# A nanobody against cobalamin adenosyltransferase

The starting design was a 125-residue nanobody set against helices and a strand edge of cobalamin adenosyltransferase from Hyphomicrobiales. However plausible, all structures and binding effects here were computed rather than measured.

Target: MIETSMSQATALNVPCSIAVIGPDGYLLSFERQDGAMTGSVELAINKAFTAQIFNNGTDRLSVLAQPGAELFGIQHSHNGRVVVFGGGIPIQFQGQVIGAIGVSGGTVAEDVAIAETGAGILTERLVSCGA

Starting nanobody: EVQLLESGGGEVQPGGSLRLSCAASGFTLSYSRMSWYRQAPGKQREWVSTIFISGRTLYAESVKGRFTISRDNAKNTLYLQMSSLRAEDTAVYYCAKGGHYYSLDPDDEEAIGYWGQGTLVTVKP

Modelled complex:
Amino acid sequence: MIETSMSQATALNVPCSIAVIGPDGYLLSFERQDGAMTGSVELAINKAFTAQIFNNGTDRLSVLAQPGAELFGIQHSHNGRVVVFGGGIPIQFQGQVIGAIGVSGGTVAEDVAIAETGAGILTERLVSCGA
Amino acid sequence: EVQLLESGGGEVQPGGSLRLSCAASGFTLSYSRMSWYRQAPGKQREWVSTIFISGRTLYAESVKGRFTISRDNAKNTLYLQMSSLRAEDTAVYYCAKGGHYYSLDPDDEEAIGYWGQGTLVTVKP
């Protein structure tokens, strides 16, 4: 998972940090590419955390968190760990969140594309192991 | 912007073959998990096949051995080769890309974030 997401990040010329969180909300895997900005480390972890605990892409949560929207201010929850911009994607099995991936280091659109690749690989590996 | 454009549908006799195409833009198809779905008249949309980033494939039992999902990364295009077509294969066929979450269940339609407009396949009686 992290290796293929990093390959896409390299192809896009985007040094990034990539975090995977498990079913219990704990970090299972983390990698920072050389050149990824320091701020990307915690952002990647918190994007995965946010996606996992809210069972929602952080880009979708962004829409709900705009001024005037129903969840404006949610970014202050959980001691400020909630990230309300794209790059976090949850992984589900039978309707339950079993993990999440978070990516930070590029534009939001680049982070989302890299996270989607990572989610695709993670789900492929898990289907192959459990199927 | 992610766009998916299906083509290749049409009328075919039972036992015949068709190849559907899905031209993708706004993302790199080889870095994405991609699926085909279909919706017969009066029925719920159902999963047909998935191709994973590695190139591994999965198929619904009803199409296994008759349909082949593939891709051409140079053309950023997904394909569904259909053979031994039957009347029950008559449906609108959709190209699908994952969205705001990813599911281990390859048939989890709610996980799909992007759909094409569909291409109609009619297998004559």
């Amino acid at each position: 998972m992290i290796e293929t997401s990093m390959s896409q990040a390299t192809a896009l010329n985007v040094p990034c940090s990539i975090a995977v969180i498990g079913p219990d909300g704990y970090l299972l895997s983390f990698e920072r590419q050389d050149g990824a900005m320091t701020g990307s480390v915690e952002l990647a972890i918190n994007k995965a955390f946010t996606a996992q605990i809210f069972n929602n892409g952080t880009d979708r949560l962004s829409v709900l968190a705009q001024p005037g929207a129903e969840l404006f201010g949610i970014q202050h929850s959980h001691n400020g760990r909630v990230v309300v911009f794209g790059g976090g994607i949850p992984i589900q099995f039978q309707g339950q969140v079993i993990g999440a991936i978070g990516v930070s280091g590029g534009t939001v659109a680049e982070d989302v594309a890299i996270a989607e690749t990572g989610a695709g690989i993670l789900t492929e590996r898990l289907v192959s192991c459990g199927a | 912007e992610v766009q998916l454009l299906e083509s290749g549908g049409g009328e075919v006799q039972p036992g015949g073959s068709l190849r559907l195409s899905c031209a993708a833009s706004g993302f790199t198809l080889s870095y994405s998990r991609m699926s085909w779905y279909r919706q017969a008249p009066g029925k719920q949309r159902e999963w047909v096949s998935t191709i994973f980033i590695s190139g591994r494939t999965l198929y619904a039992e009803s199409v296994k051995g008759r349909f082949t999902i593939s891709r051409d990364n140079a053309k950023n295009t997904l394909y569904l080769q259909m053979s031994s077509l039957r009347a029950e294969d008559t449906a609108v066929y959709y190209c699908a890309k994952g969205g705001h979450y990813y599911s281990l269940d390859p048939d989890d339609e709610e996980a799909i974030g992007y759909w094409g407009q569909g291409t109609l396949v009619t297998v004559k009686p």

Numbering is sequential along each chain, not by an antibody scheme. In CDR3, Tyr102 and Leu104 paired their backbones with the target strand at Pro90 and Gln92, while Lys97 formed a salt bridge with target Glu116. CDR1 and CDR2 lay along the target helix spanning Thr117 to Ser128. Each trial mutated the best nanobody so far, called the reference.

1. With R33Q and D105E, the target was predicted to be held more tightly. Gln33 gave up arginine's hydrogen bond to target Thr123. Glu105 kept aspartate's contacts with target Phe93 and the Gln94 backbone, and added packing against Gln94. Its longer reach may have helped, though the mutations were not separated. This variant became the reference.

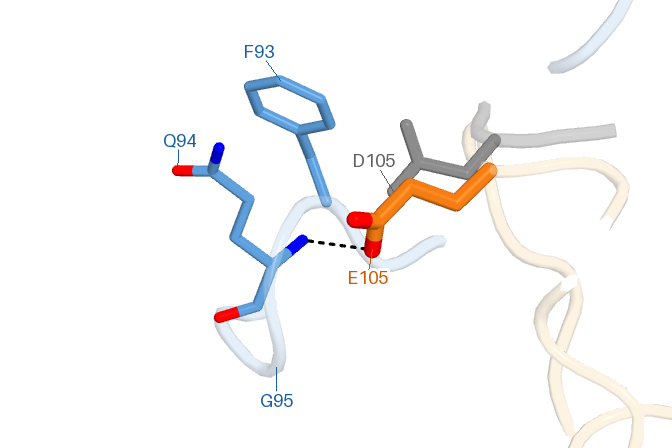
D105E is shown near target Phe93, Gln94 and Gly95, with the old side chain gray, the new orange and the target residues blue. In every panel, a dashed line is a polar contact in that particular model; the discussion ignores those that don't recur across predictions.

2. Under Y31S, K97N and E105Y, predicted affinity moved sharply downward. No reliable pose emerged to explain why. Plausibly, serine could not replace Tyr31's packing on target Thr4, Gln8 and Thr117, and neutral asparagine could not keep the salt bridge to target Glu116.

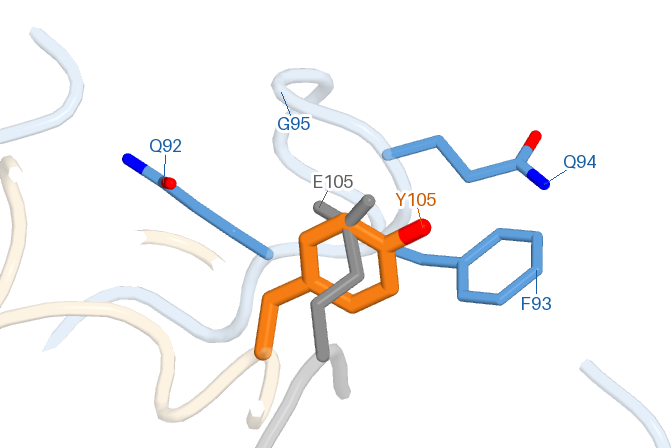
E105Y is shown beside target Gln92, Phe93 and Gln94.

3. The modelled interaction between the target and the G98K, Y101L, S103M variant suffered. Leu101 still lay against target Pro90 but lost tyrosine's packing on Gln92, suggesting that a broad ring covered this strand better. Binder positions 98 and 103 only grazed the target, before and after.

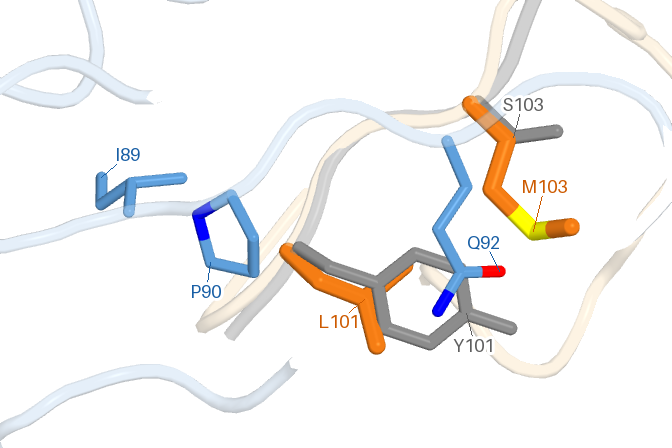
Y101L and S103M are shown with target Ile89, Pro90 and Gln92.

4. The G99R, H100L variant seemed, in the prediction, to bind far less strongly than the reference. His100 had hydrogen-bonded to target Gly57 and Arg60, and the variant could not be placed with confidence. Leucine's side chain cannot hydrogen-bond, and replacing flexible Gly99 may also have strained the loop.

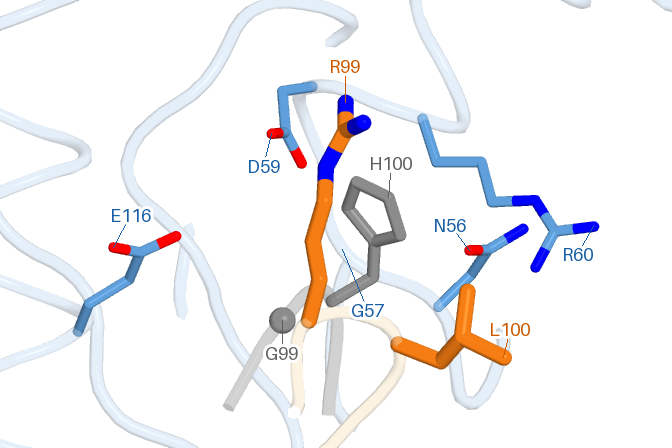
H100L and G99R are shown near target Gly57, Arg60 and Glu116.

5. R56K, L104V and P106L were tried, and binding rose, per the model. Lys56 preserved the hydrogen bond to target Ser128. Val104 kept the backbone pairing and the hydrophobic contacts with target Phe93, Ile98, Leu126 and Val127, dropping Thr123. Neither residue at binder position 106 made lasting contact. The contacts did not explain the gain, but all three mutations entered the reference.

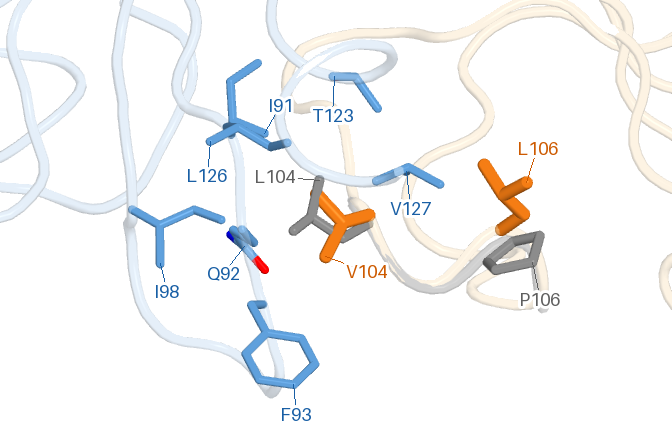
L104V and P106L are shown with target Phe93, Ile98, Thr123, Leu126 and Val127.

6. For F52K, K56H and K97Y, computed affinity was far lower than the reference's, with no dependable pose. The mutations removed an aromatic ring from target Glu124 and Val127, the lysine bonded to target Ser128, and the charge paired with target Glu116. Any of these could have mattered.

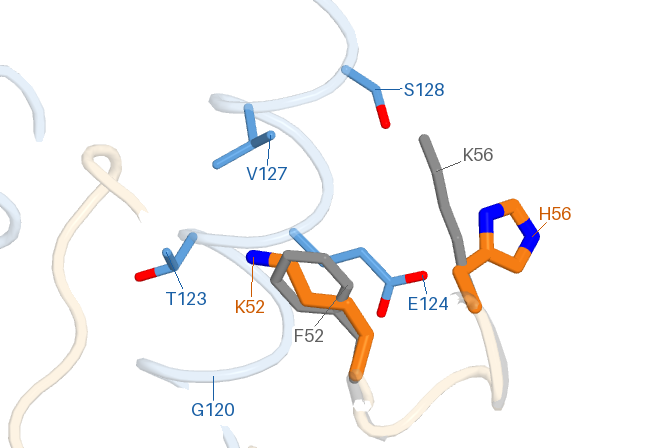
F52K and K56H are laid onto the earlier design's pose, near target Glu124, Val127 and Ser128.

7. With K56H, H100R and V104I, the target was expected to be held far more weakly. Arg100 lost the backbone bond to target Gly57 and sat near target Arg60, where like charges probably repelled. His56 lost the bond to target Ser128, whereas Ile104 retained valine's contacts.

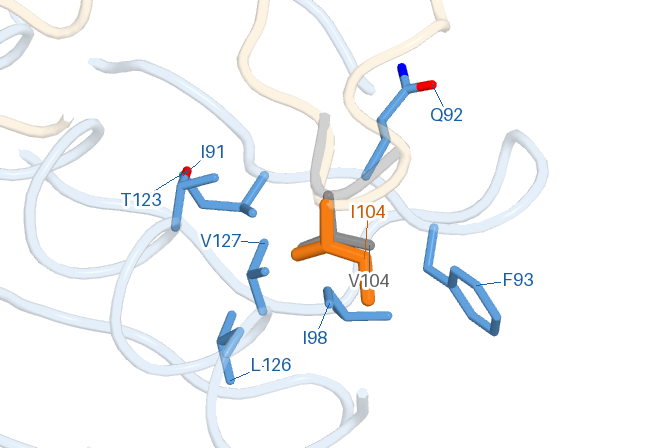
V104I is shown among target Phe93, Ile98, Leu126 and Val127.

8. Under I53P and L58E, predicted affinity hardly moved. Pro53 covered target Thr117, Gly120 and Ile121 as isoleucine had, suggesting that either nonpolar shape could serve. Binder position 58 still only brushed target Val127. Neither mutation was carried forward.

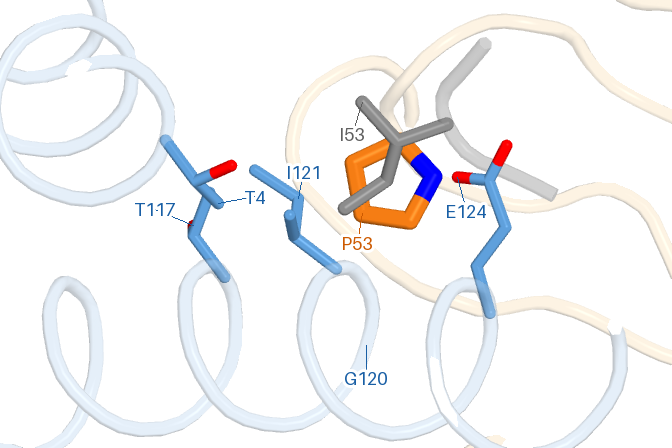
I53P is shown against target Thr117, Gly120 and Ile121.

9. The computed interaction of the Q33P, K56R, E105D variant with the target suffered. Pro33 gained packing on target Gly120, and Arg56 on target Ser128, yet Asp105 lost its packing on target Gln94. This fitted the idea from trial 1 that glutamate's extra length was useful.

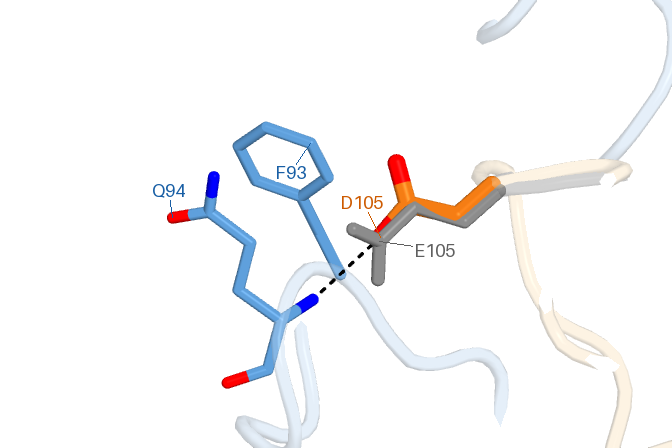
E105D is shown beside target Phe93 and Gln94.

10. The Q33P, E105D, A111S variant appeared in the model to bind less strongly than the reference. Pro33 and Asp105 behaved as before, Ser111 made no stable contact, and Val104 slipped off target Ile98. The repeat cast suspicion on the two shared mutations without distinguishing them.

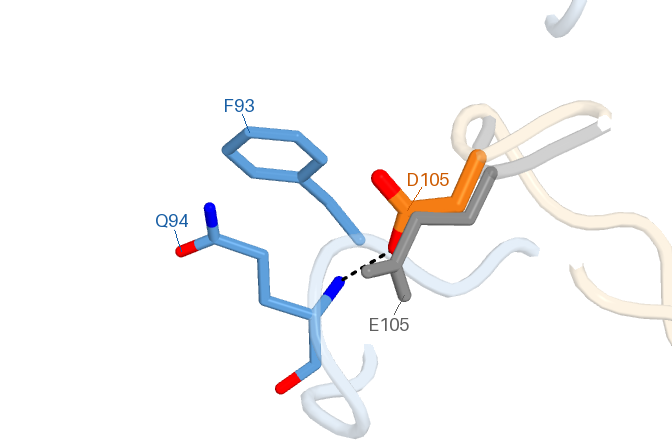
Target Phe93 and Gln94 are shown with this variant's E105D.

11. Y31L, H100K and S103Y were tried, and modelled binding dropped steeply, leaving no trustworthy pose. Tyr31 had spanned target Thr4, Ser7, Gln8 and Thr117, a surface leucine might not cover. Lys100 could also have been repelled by target Arg60, and Tyr103 might have crowded the paired strands.

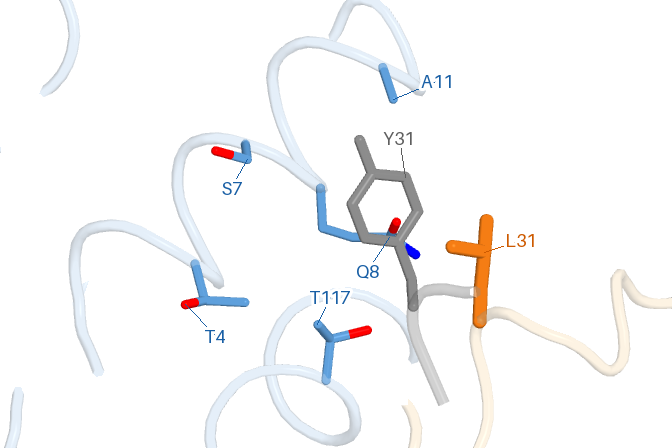
Y31L is shown with target Thr4, Ser7, Gln8 and Thr117.

12. For Q33L, G98I and E105D, predicted affinity was lower than the reference's. Leu33 gained packing on target Gly120 and Thr123, while binder Ile98 lost glycine's faint contact with target Glu116. Asp105 again gave up packing on target Gln94, and Val104 left target Ile98. Every return to aspartate had so far accompanied a decline, though always alongside a change at binder position 33.

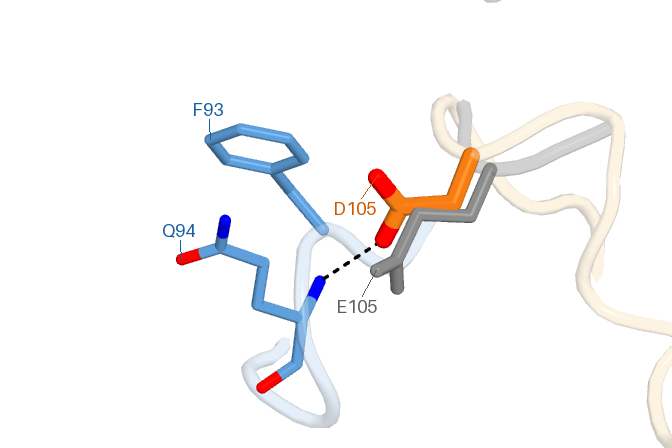
E105D is shown next to target Phe93 and Gln94.

13. With F52K and S103L, the predicted hold on the target was far weaker, and no convincing pose was found. As in trial 6, lysine might have been expected to suit target Glu124, but Phe52's flat packing on that residue and Val127 may have mattered more. Added bulk at binder position 103 was another possible cause.

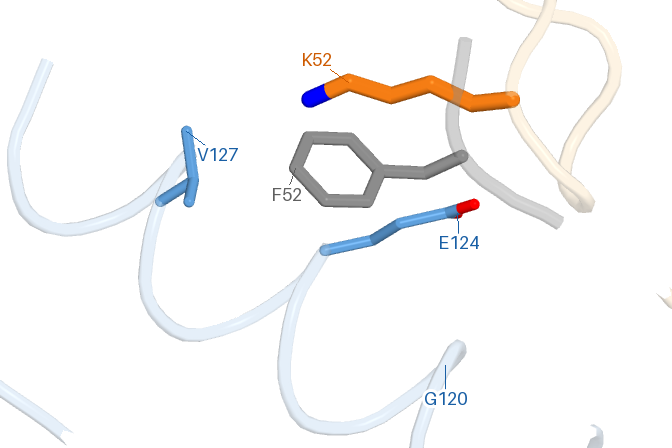
F52K is shown near target Gly120, Glu124 and Val127.

14. Under K56L and Y102Q, computed affinity moved far downward. Gln102 kept the backbone pairing and touched target Ala119 and Thr123, but lost the ring's contacts with target Ile89, Ile91 and Gly120. A flexible polar chain probably filled this nonpolar site poorly. Leu56 also forfeited the hydrogen bond to target Ser128.

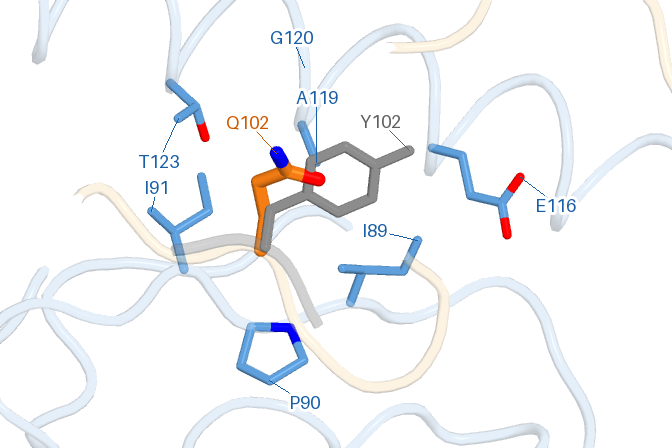
Y102Q is shown among target Ile89, Ile91, Ala119 and Gly120.

15. The predicted interaction between the target and the K56N, H100R, V104S variant suffered. Ser104 gained a bond to the backbone of target Gln94 but lost target Ile98 and Val127, probably a poor trade on a hydrophobic patch. Glu105 lost its own bond to that backbone and its packing on target Phe93. Asn56 bonded to target Glu124 instead of Ser128, and this time Arg100 kept the bond to target Gly57.

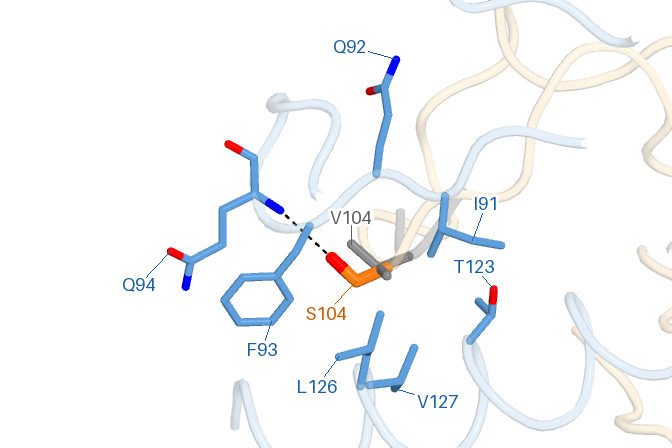
V104S is shown with target Phe93, Gln94, Leu126 and Val127.

16. The S54A, Y102F, S103Y variant seemed by computation to bind far less strongly than the reference, and its placement was uncertain. Alanine removed the hydroxyl bonded to target Glu124, while Phe102 kept a ring but lost its hydroxyl. Every enlargement of binder Ser103 had accompanied a decline, although none was tested alone.

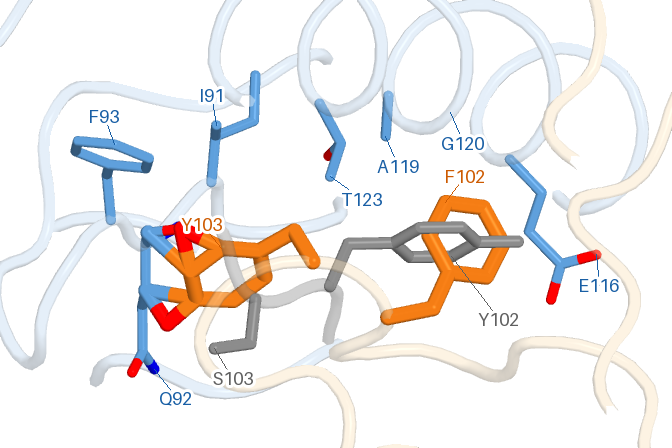
Y102F and S103Y are shown near target Ile91, Gln92, Ala119 and Thr123.

The best design came from trial 5 and carried R33Q, R56K, L104V, D105E and P106L. It was predicted to bind far better than the start, with a confidently modelled interface.

Final nanobody: EVQLLESGGGEVQPGGSLRLSCAASGFTLSYSQMSWYRQAPGKQREWVSTIFISGKTLYAESVKGRFTISRDNAKNTLYLQMSSLRAEDTAVYYCAKGGHYYSVELDDEEAIGYWGQGTLVTVKP

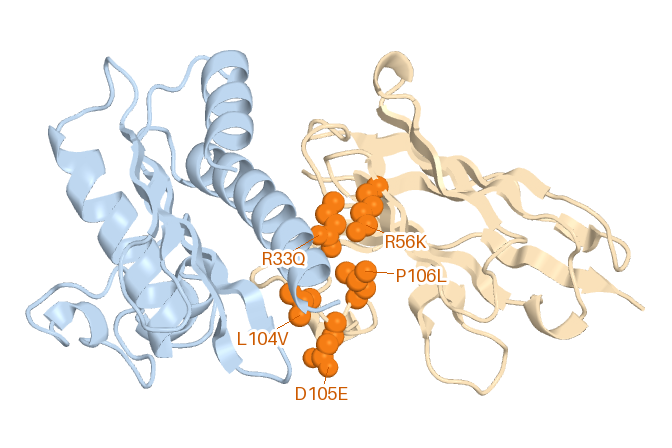
The final complex is shown with the target pale blue, the binder pale orange and side chains that differ from the start as orange spheres.

The predictions favored a CDR3 paired with the target strand, with tyrosines at binder positions 101 and 102, a compact hydrophobic valine at 104 and glutamate at 105. Around it, they favored keeping the binder's aromatic Tyr31 and Phe52, a nonpolar residue at 53, hydrogen-bonding side chains at 54 and 56, and Lys97 opposite target Glu116. They disfavored variants with polar replacements at binder positions 52, 102 or 104, positive charge at 100, or bulk at 98, 99 or 103. Because mutations always came in groups, each of these preferences remained an inference.